# Nanobody mutations at a flavin reductase interface

An arginine in an N-terminal loop marks the site studied on flavin reductase from Micromonosporaceae, with tryptophans and cysteines nearby and a helical surface alongside. A nanobody was mutated against this site, and each design was compared with the parent, the best design up to that point. All structures and binding effects were computed, and none was measured.

Target sequence: MRPLWRCRVCGAQWPCQPARLALLVEYRADRTALLIYLSILMAEASAQLSQLNGSADAEDLIERFLSWARAR

Starting nanobody: QVQLVESGGGLVQAGGSLRLSCAASGRTISDYNMGWFRQAQGKEREFVATILALVGFTYYTNSVKGRFTISRDDATNTVYLQMNSLKPEDTAIYYCAAGDPLSFGGFRSERFYDYWGQGTQVTVSS

This is the structural model for those sequences.
Amino acid sequence: MRPLWRCRVCGAQWPCQPARLALLVEYRADRTALLIYLSILMAEASAQLSQLNGSADAEDLIERFLSWARAR
Amino acid sequence: QVQLVESGGGLVQAGGSLRLSCAASGRTISDYNMGWFRQAQGKEREFVATILALVGFTYYTNSVKGRFTISRDDATNTVYLQMNSLKPEDTAIYYCAAGDPLSFGGFRSERFYDYWGQGTQVTVSS
Repeated sequence: MRPLWRCRVCGAQWPCQPARLALLVEYRADRTALLIYLSILMAEASAQLSQLNGSADAEDLIERFLSWARAR
Repeated sequence: QVQLVESGGGLVQAGGSLRLSCAASGRTISDYNMGWFRQAQGKEREFVATILALVGFTYYTNSVKGRFTISRDDATNTVYLQMNSLKPEDTAIYYCAAGDPLSFGGFRSERFYDYWGQGTQVTVSS
């Protein structure tokens, strides 16, 4: 849910664990497209969360939006 | 909260073209994953195409790639499906759907879409 960026179904910070799993399945053949999409969403979230909270830590956002989608 | 109305269906000869429209009201369509699904008689509803929220990436089921094009017009809050080189197997009721990307973020299953139109019939004769 914008601008708070919480999952509409479970209320946790988006992307929640069910969302992460669904996205990994949907993009299983195109990890690069997933990372591009998540980067665009992260940029929108950074702007909106900074307005609500006064700041948004880039390392926290990278961990939240991107780190789980990269190969381990 | 999102109302979707499809139009543009009809009867067309194989090899012909149709453009489906999905007019949305209530909310701005660029905030949603907008999809087209179809259901042939006696079959399950299947994914056809989607245009993702914001960035507008497009995805298609394999059987329509190169023939169908999804697009959206934010000024008229309308999604289109341009269907070219139509085949008899494209005959189905076509449904427009809208899904919040911040629920689970998937787009190829009808379970990821919360709002649905009533459908428009497309019939392709040989």

Numbering is sequential along each chain. Mutations are in the nanobody, and the target's residues are identified as such.

## 1. F57L, F104V and F107K

With F57L, F104V and F107K, the predicted interaction was severely undermined, and no reliable pose emerged. In the parent, Phe57 lay against target Ile36 and Tyr37, Phe104 against Val9, Pro18 and Ala19, and Phe107 against Glu26 and Tyr27. Removing these rings together probably cost too much nonpolar contact.

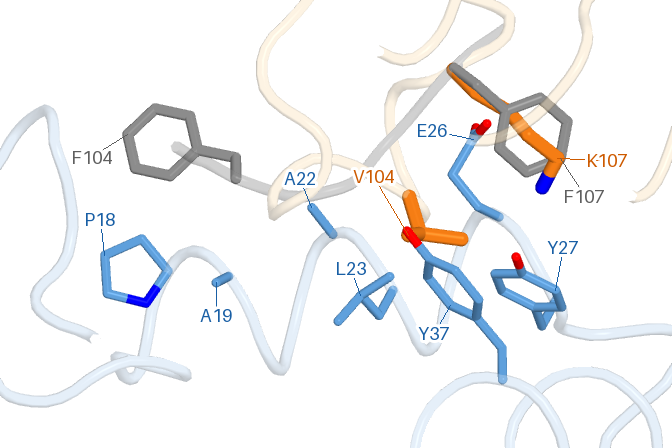
F104V and F107K overlaid on the parent's pose near target Pro18, Glu26 and Tyr27, with old side chains gray, new ones orange and target residues blue. These views use one predicted model apiece and draw its polar contacts as dashes; the discussion ignores those that don't recur across predictions.

## 2. D100G and L102G

For D100G with L102G, the prediction was much worse binding, with no dependable placement. Asp100 had formed a salt bridge with target Arg8, while Leu102 rested on target Met1, Trp5 and Trp14. Glycine offers neither charge nor bulk, and may also have loosened CDR3.

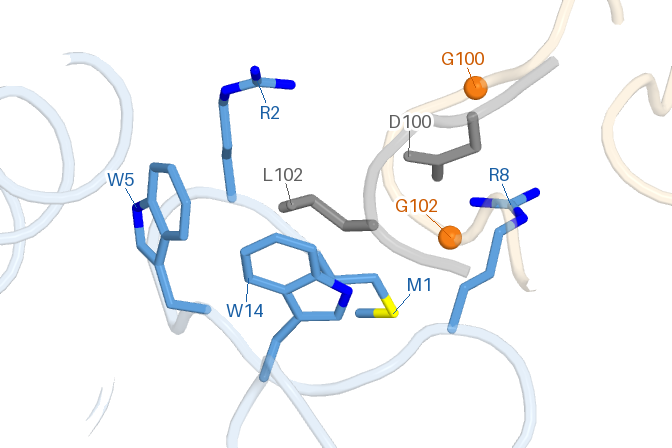
D100G and L102G overlaid on the parent's pose beside target Trp5, Arg8 and Trp14.

## 3. L52I and L102D

The L52I/L102D design's predicted affinity was far below the parent's, and its position was unresolved. Isoleucine was a conservative replacement beside target Tyr37. Putting a charge in Leu102's hydrophobic setting was the likelier cause, though it was not tested alone.

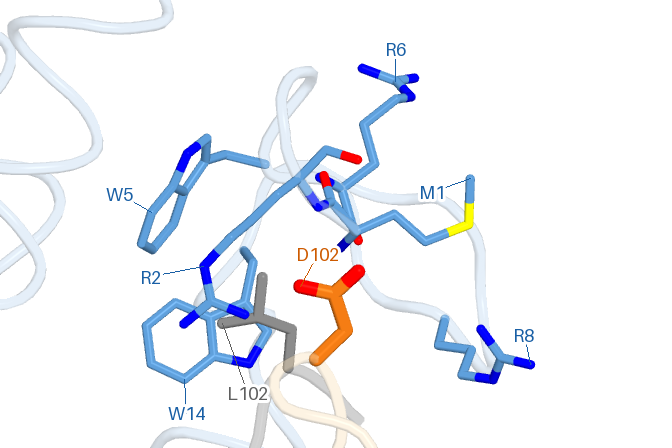
L102D overlaid on the parent's pose near target Met1, Trp5 and Trp14.

## 4. L102W and R108H

Together, L102W and R108H appeared to hurt predicted binding badly, leaving no credible complex. Tryptophan may have been too large for leucine's place beside the target's tryptophans. Histidine, shorter and mostly neutral, was also unlikely to keep Arg108's salt bridge with target Glu26.

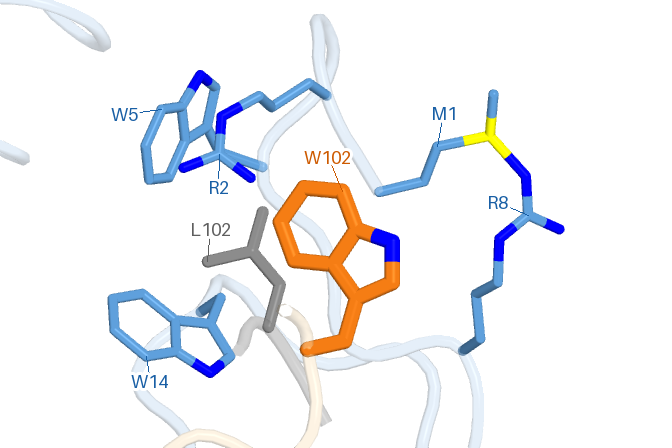
L102W beside target Met1, Trp5 and Trp14.

## 5. V55A

The modeled complex suggested that V55A left binding about unchanged. Val55 had contacted target Tyr37 and Ile40, whereas alanine only grazed Ile40. Phe104 gained contact with target Cys7 and Cys16, perhaps compensating. The starting design remained the parent.

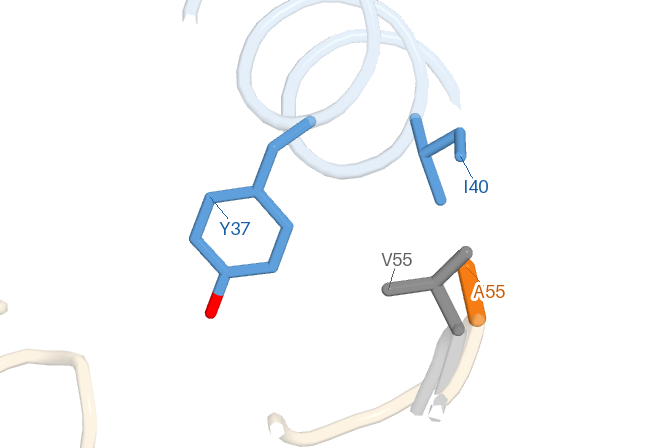
V55A beside target Tyr37 and Ile40.

## 6. L52S, F104Y and F112D

With L52S, F104Y and F112D, the predicted interaction was reinforced, and this design became the parent. Tyr104 kept the old ring's contacts and also reached target Cys7, Cys10 and Cys16. Elsewhere, Asp31 formed a salt bridge with target Arg2, and Asn33 a hydrogen bond with target Tyr37.

These gains apparently outweighed some costs: Ser52 only brushed target Tyr37, and Asp112 traded packing on target Ala22 for a position near the like-charged Glu26. No single mutation could be credited.

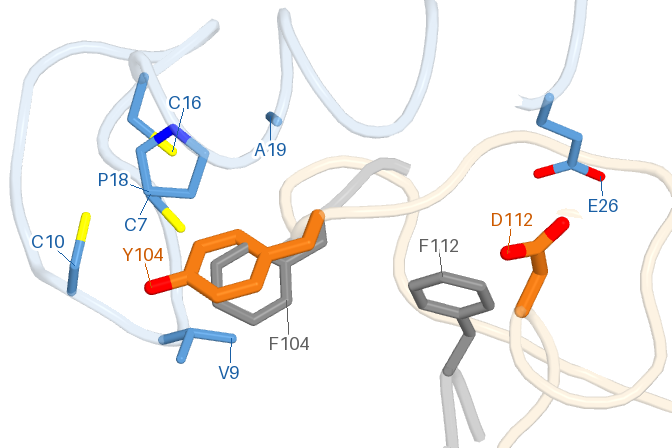
F104Y and F112D with target Cys7, Val9, Cys16, Pro18 and Glu26.

## 7. Y104D

For Y104D, the forecast was much weaker binding, without a trustworthy pose. Tyrosine had covered the target's largely nonpolar patch of cysteines, Val9, Pro18 and Ala19. A short, charged side chain presumably could not cover it and would be costly to bury.

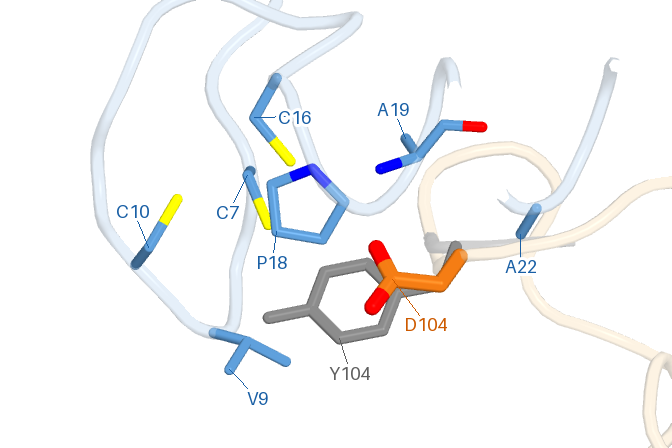
Y104D among target Cys7, Val9, Cys16 and Pro18.

## 8. S52P, L102H and G106D

The S52P/L102H/G106D design had far lower predicted affinity and could not be placed with confidence. Histidine put a polar ring where leucine had met target Met1, Arg2, Trp5 and Trp14. Proline could have strained CDR2, and aspartate could have crowded target Leu23, Tyr27 and Tyr37, which Gly106 had skimmed.

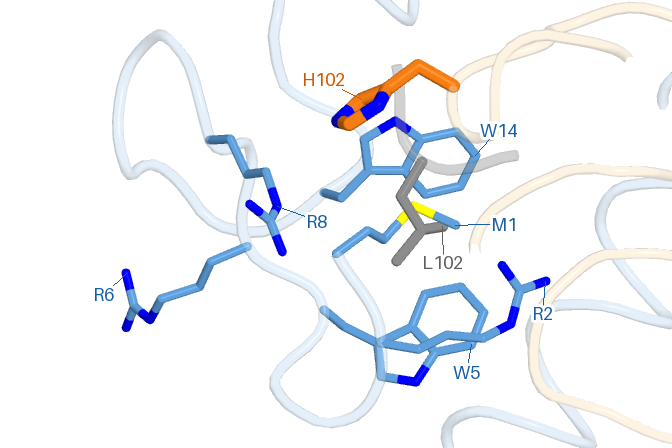
L102H near target Met1, Trp5 and Trp14.

## 9. Y59M and S103T

Combining Y59M and S103T sharply impaired predicted binding, and no convincing pose remained. Methionine could not reproduce Tyr59's hydrogen bond to target Asp30. Ser103 had lain against target Arg8, with its backbone hydrogen-bonded to target Trp14, an arrangement that threonine's branching may have disturbed.

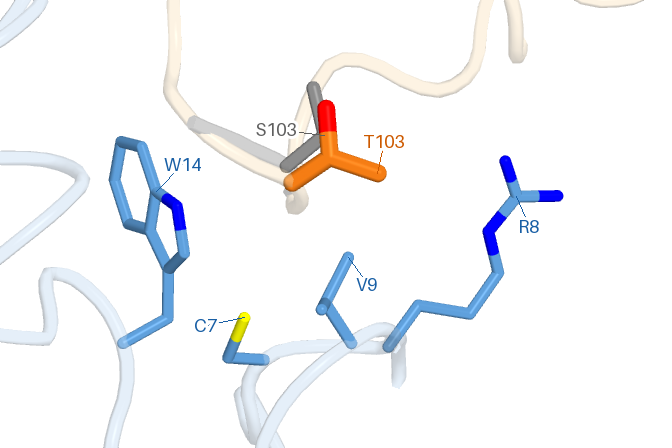
S103T near target Arg8 and Trp14.

## 10. D31L and D100E

Modeling indicated that D31L with D100E greatly loosened binding and left the pose uncertain. The parent's Asp31 and Asp100 had formed salt bridges with target Arg2 and Arg8, respectively. Leucine removed one charge, and the longer glutamate may have misplaced the other.

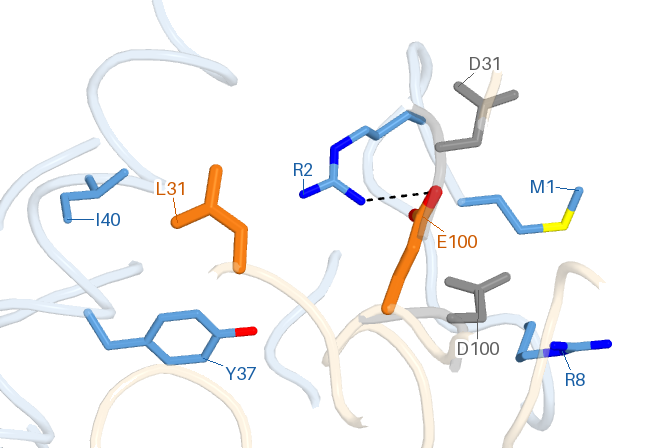
D31L and D100E with target Arg2 and Arg8.

## 11. P101W

Owing to P101W, the predicted interaction was weakened. Proline had made only light contact, while tryptophan lay against target Met1 and Arg8. However, Leu102 lost its backbone hydrogen bond to target Arg8, and Asp31 its salt bridge to target Arg2. Despite new contacts along CDR3, the ring seemed to displace more useful ones.

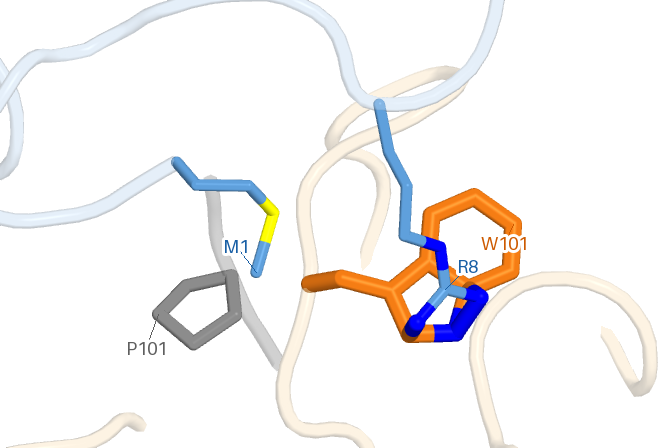
P101W beside target Met1 and Arg8, with the parent overlaid on the new pose.

## 12. Y104F and R108S

For Y104F with R108S, the prediction was worse binding. Of tyrosine's broad patch, Phe104 retained only target Val9. Ser108 gave up arginine's salt bridge, which in this parent was with target Asp30, but hydrogen-bonded to target Glu26 and Tyr27. The shrunken contact at position 104 was a plausible cause.

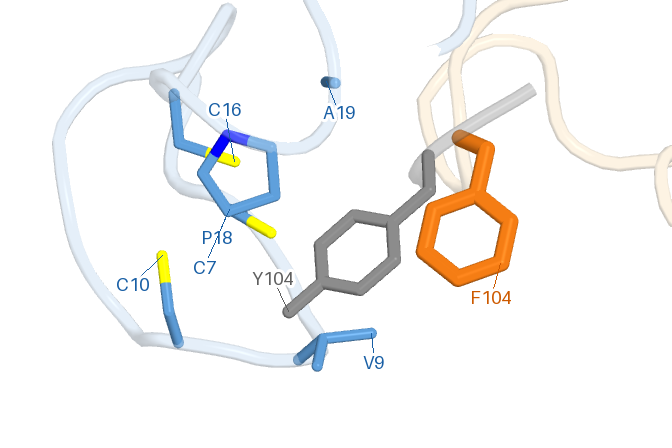
Y104F beside target Cys7, Val9, Cys16 and Pro18.

## 13. G106P

The G106P design's computed affinity was far lower, and no reliable complex formed. Gly106 had only lightly touched target Leu23, Tyr27 and Tyr37, so its value probably lay in its small size or backbone freedom, both of which proline removes.

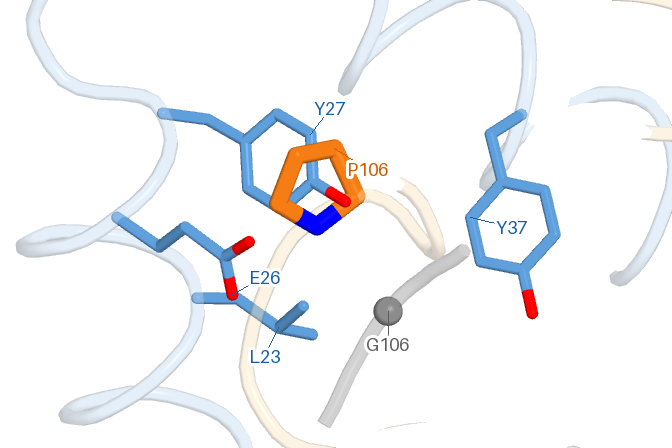
G106P overlaid on the parent's pose near target Leu23, Tyr27 and Tyr37.

## 14. V55A and R108S

Pairing V55A with R108S helped predicted binding, and both were carried forward. Ala55 settled against target Ile40, whereas valine had grazed target Glu44. Ser108 again exchanged the salt bridge for hydrogen bonds to target Glu26 and Tyr27, and the backbones of Gly106 and Ser109 also bonded to Glu26. A small polar residue may have let the loop approach more closely. The result also implicated Y104F in design 12, although V55A complicated that comparison.

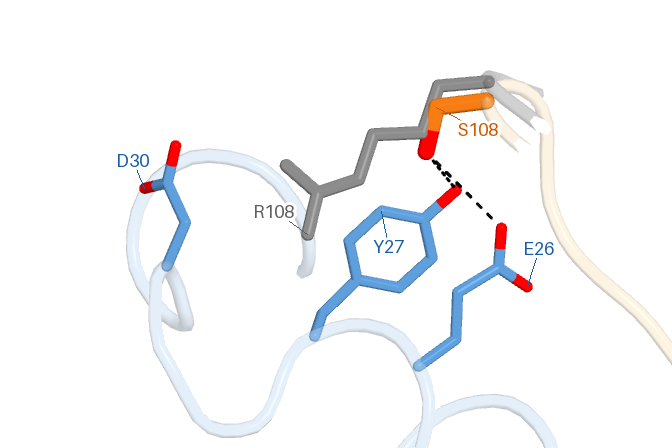
R108S with target Glu26, Tyr27 and Asp30.

## 15. D31E and F57V

The model suggested that D31E with F57V loosened binding. Glu31 kept its charge but lost the salt bridge to target Arg2. Val57 made only glancing contacts where phenylalanine had covered target Ile36, Tyr37 and Ile40, and Tyr59's hydrogen bond to target Asp30 disappeared. Either mutation could have contributed.

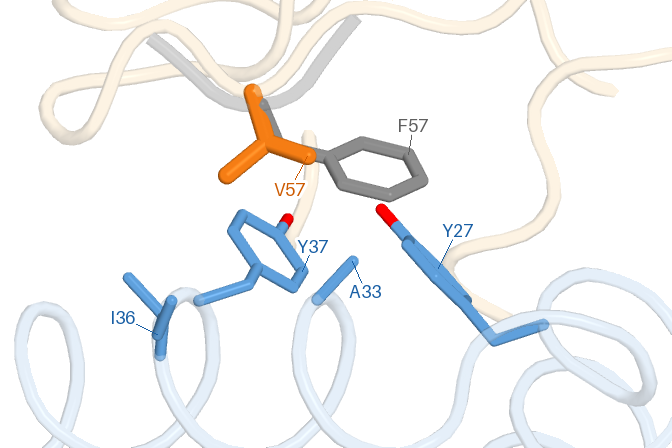
F57V near target Ile36 and Tyr37, with the parent overlaid on the new pose.

## 16. A53G

With A53G, the predicted interaction was strengthened, and the mutation was kept. Alanine had brushed target Arg2, and glycine brushed target Glu44, while Ser109's backbone hydrogen bond and Arg111's salt bridge to target Glu26 were lost. The contacts did not explain the gain.

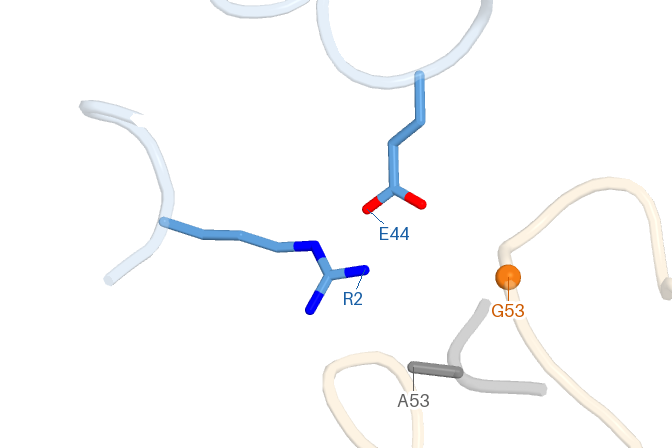
A53G with target Arg2 and Glu44.

## The final design and what the target favors

Design 16 was the best overall, carrying L52S, A53G, V55A, F104Y, R108S and F112D. It was predicted to bind far better than the starting nanobody, with moderate confidence in its interface.

Final sequence: QVQLVESGGGLVQAGGSLRLSCAASGRTISDYNMGWFRQAQGKEREFVATISGLAGFTYYTNSVKGRFTISRDDATNTVYLQMNSLKPEDTAIYYCAAGDPLSYGGFSSERDYDYWGQGTQVTVSS

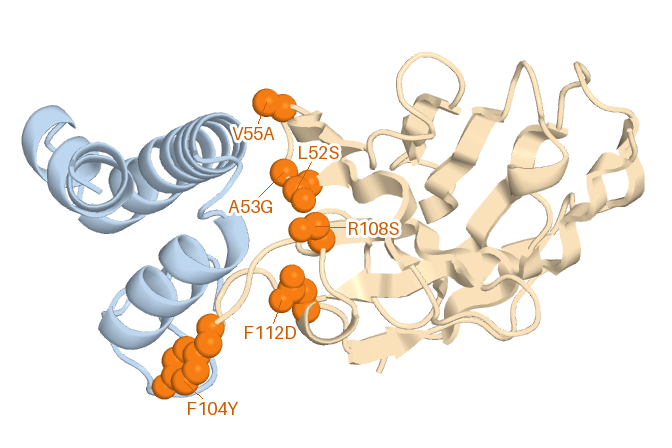
The final complex, with the target pale blue, the nanobody pale orange and side chains that differ from the start as orange spheres.

The predictions favored an interface led by CDR3: leucine at 102 against target Met1, Trp5 and Trp14, tyrosine at 104 over the cysteine-rich patch, and glycine at 106. Phenylalanines at 57 and 107 covered the helical surface around target Tyr37. Polar contacts came from aspartates at 31 and 100 near target Arg2 and Arg8, Tyr59 at target Asp30, and serine at 108 beside target Glu26 and Tyr27. Small residues were accommodated at 52, 53 and 55.

Single mutations argued against aspartate at 104, tryptophan at 101 and proline at 106. Combined mutations, less conclusively, argued against replacing Leu102, shrinking the aromatic residues or lengthening the aspartates at 31 and 100.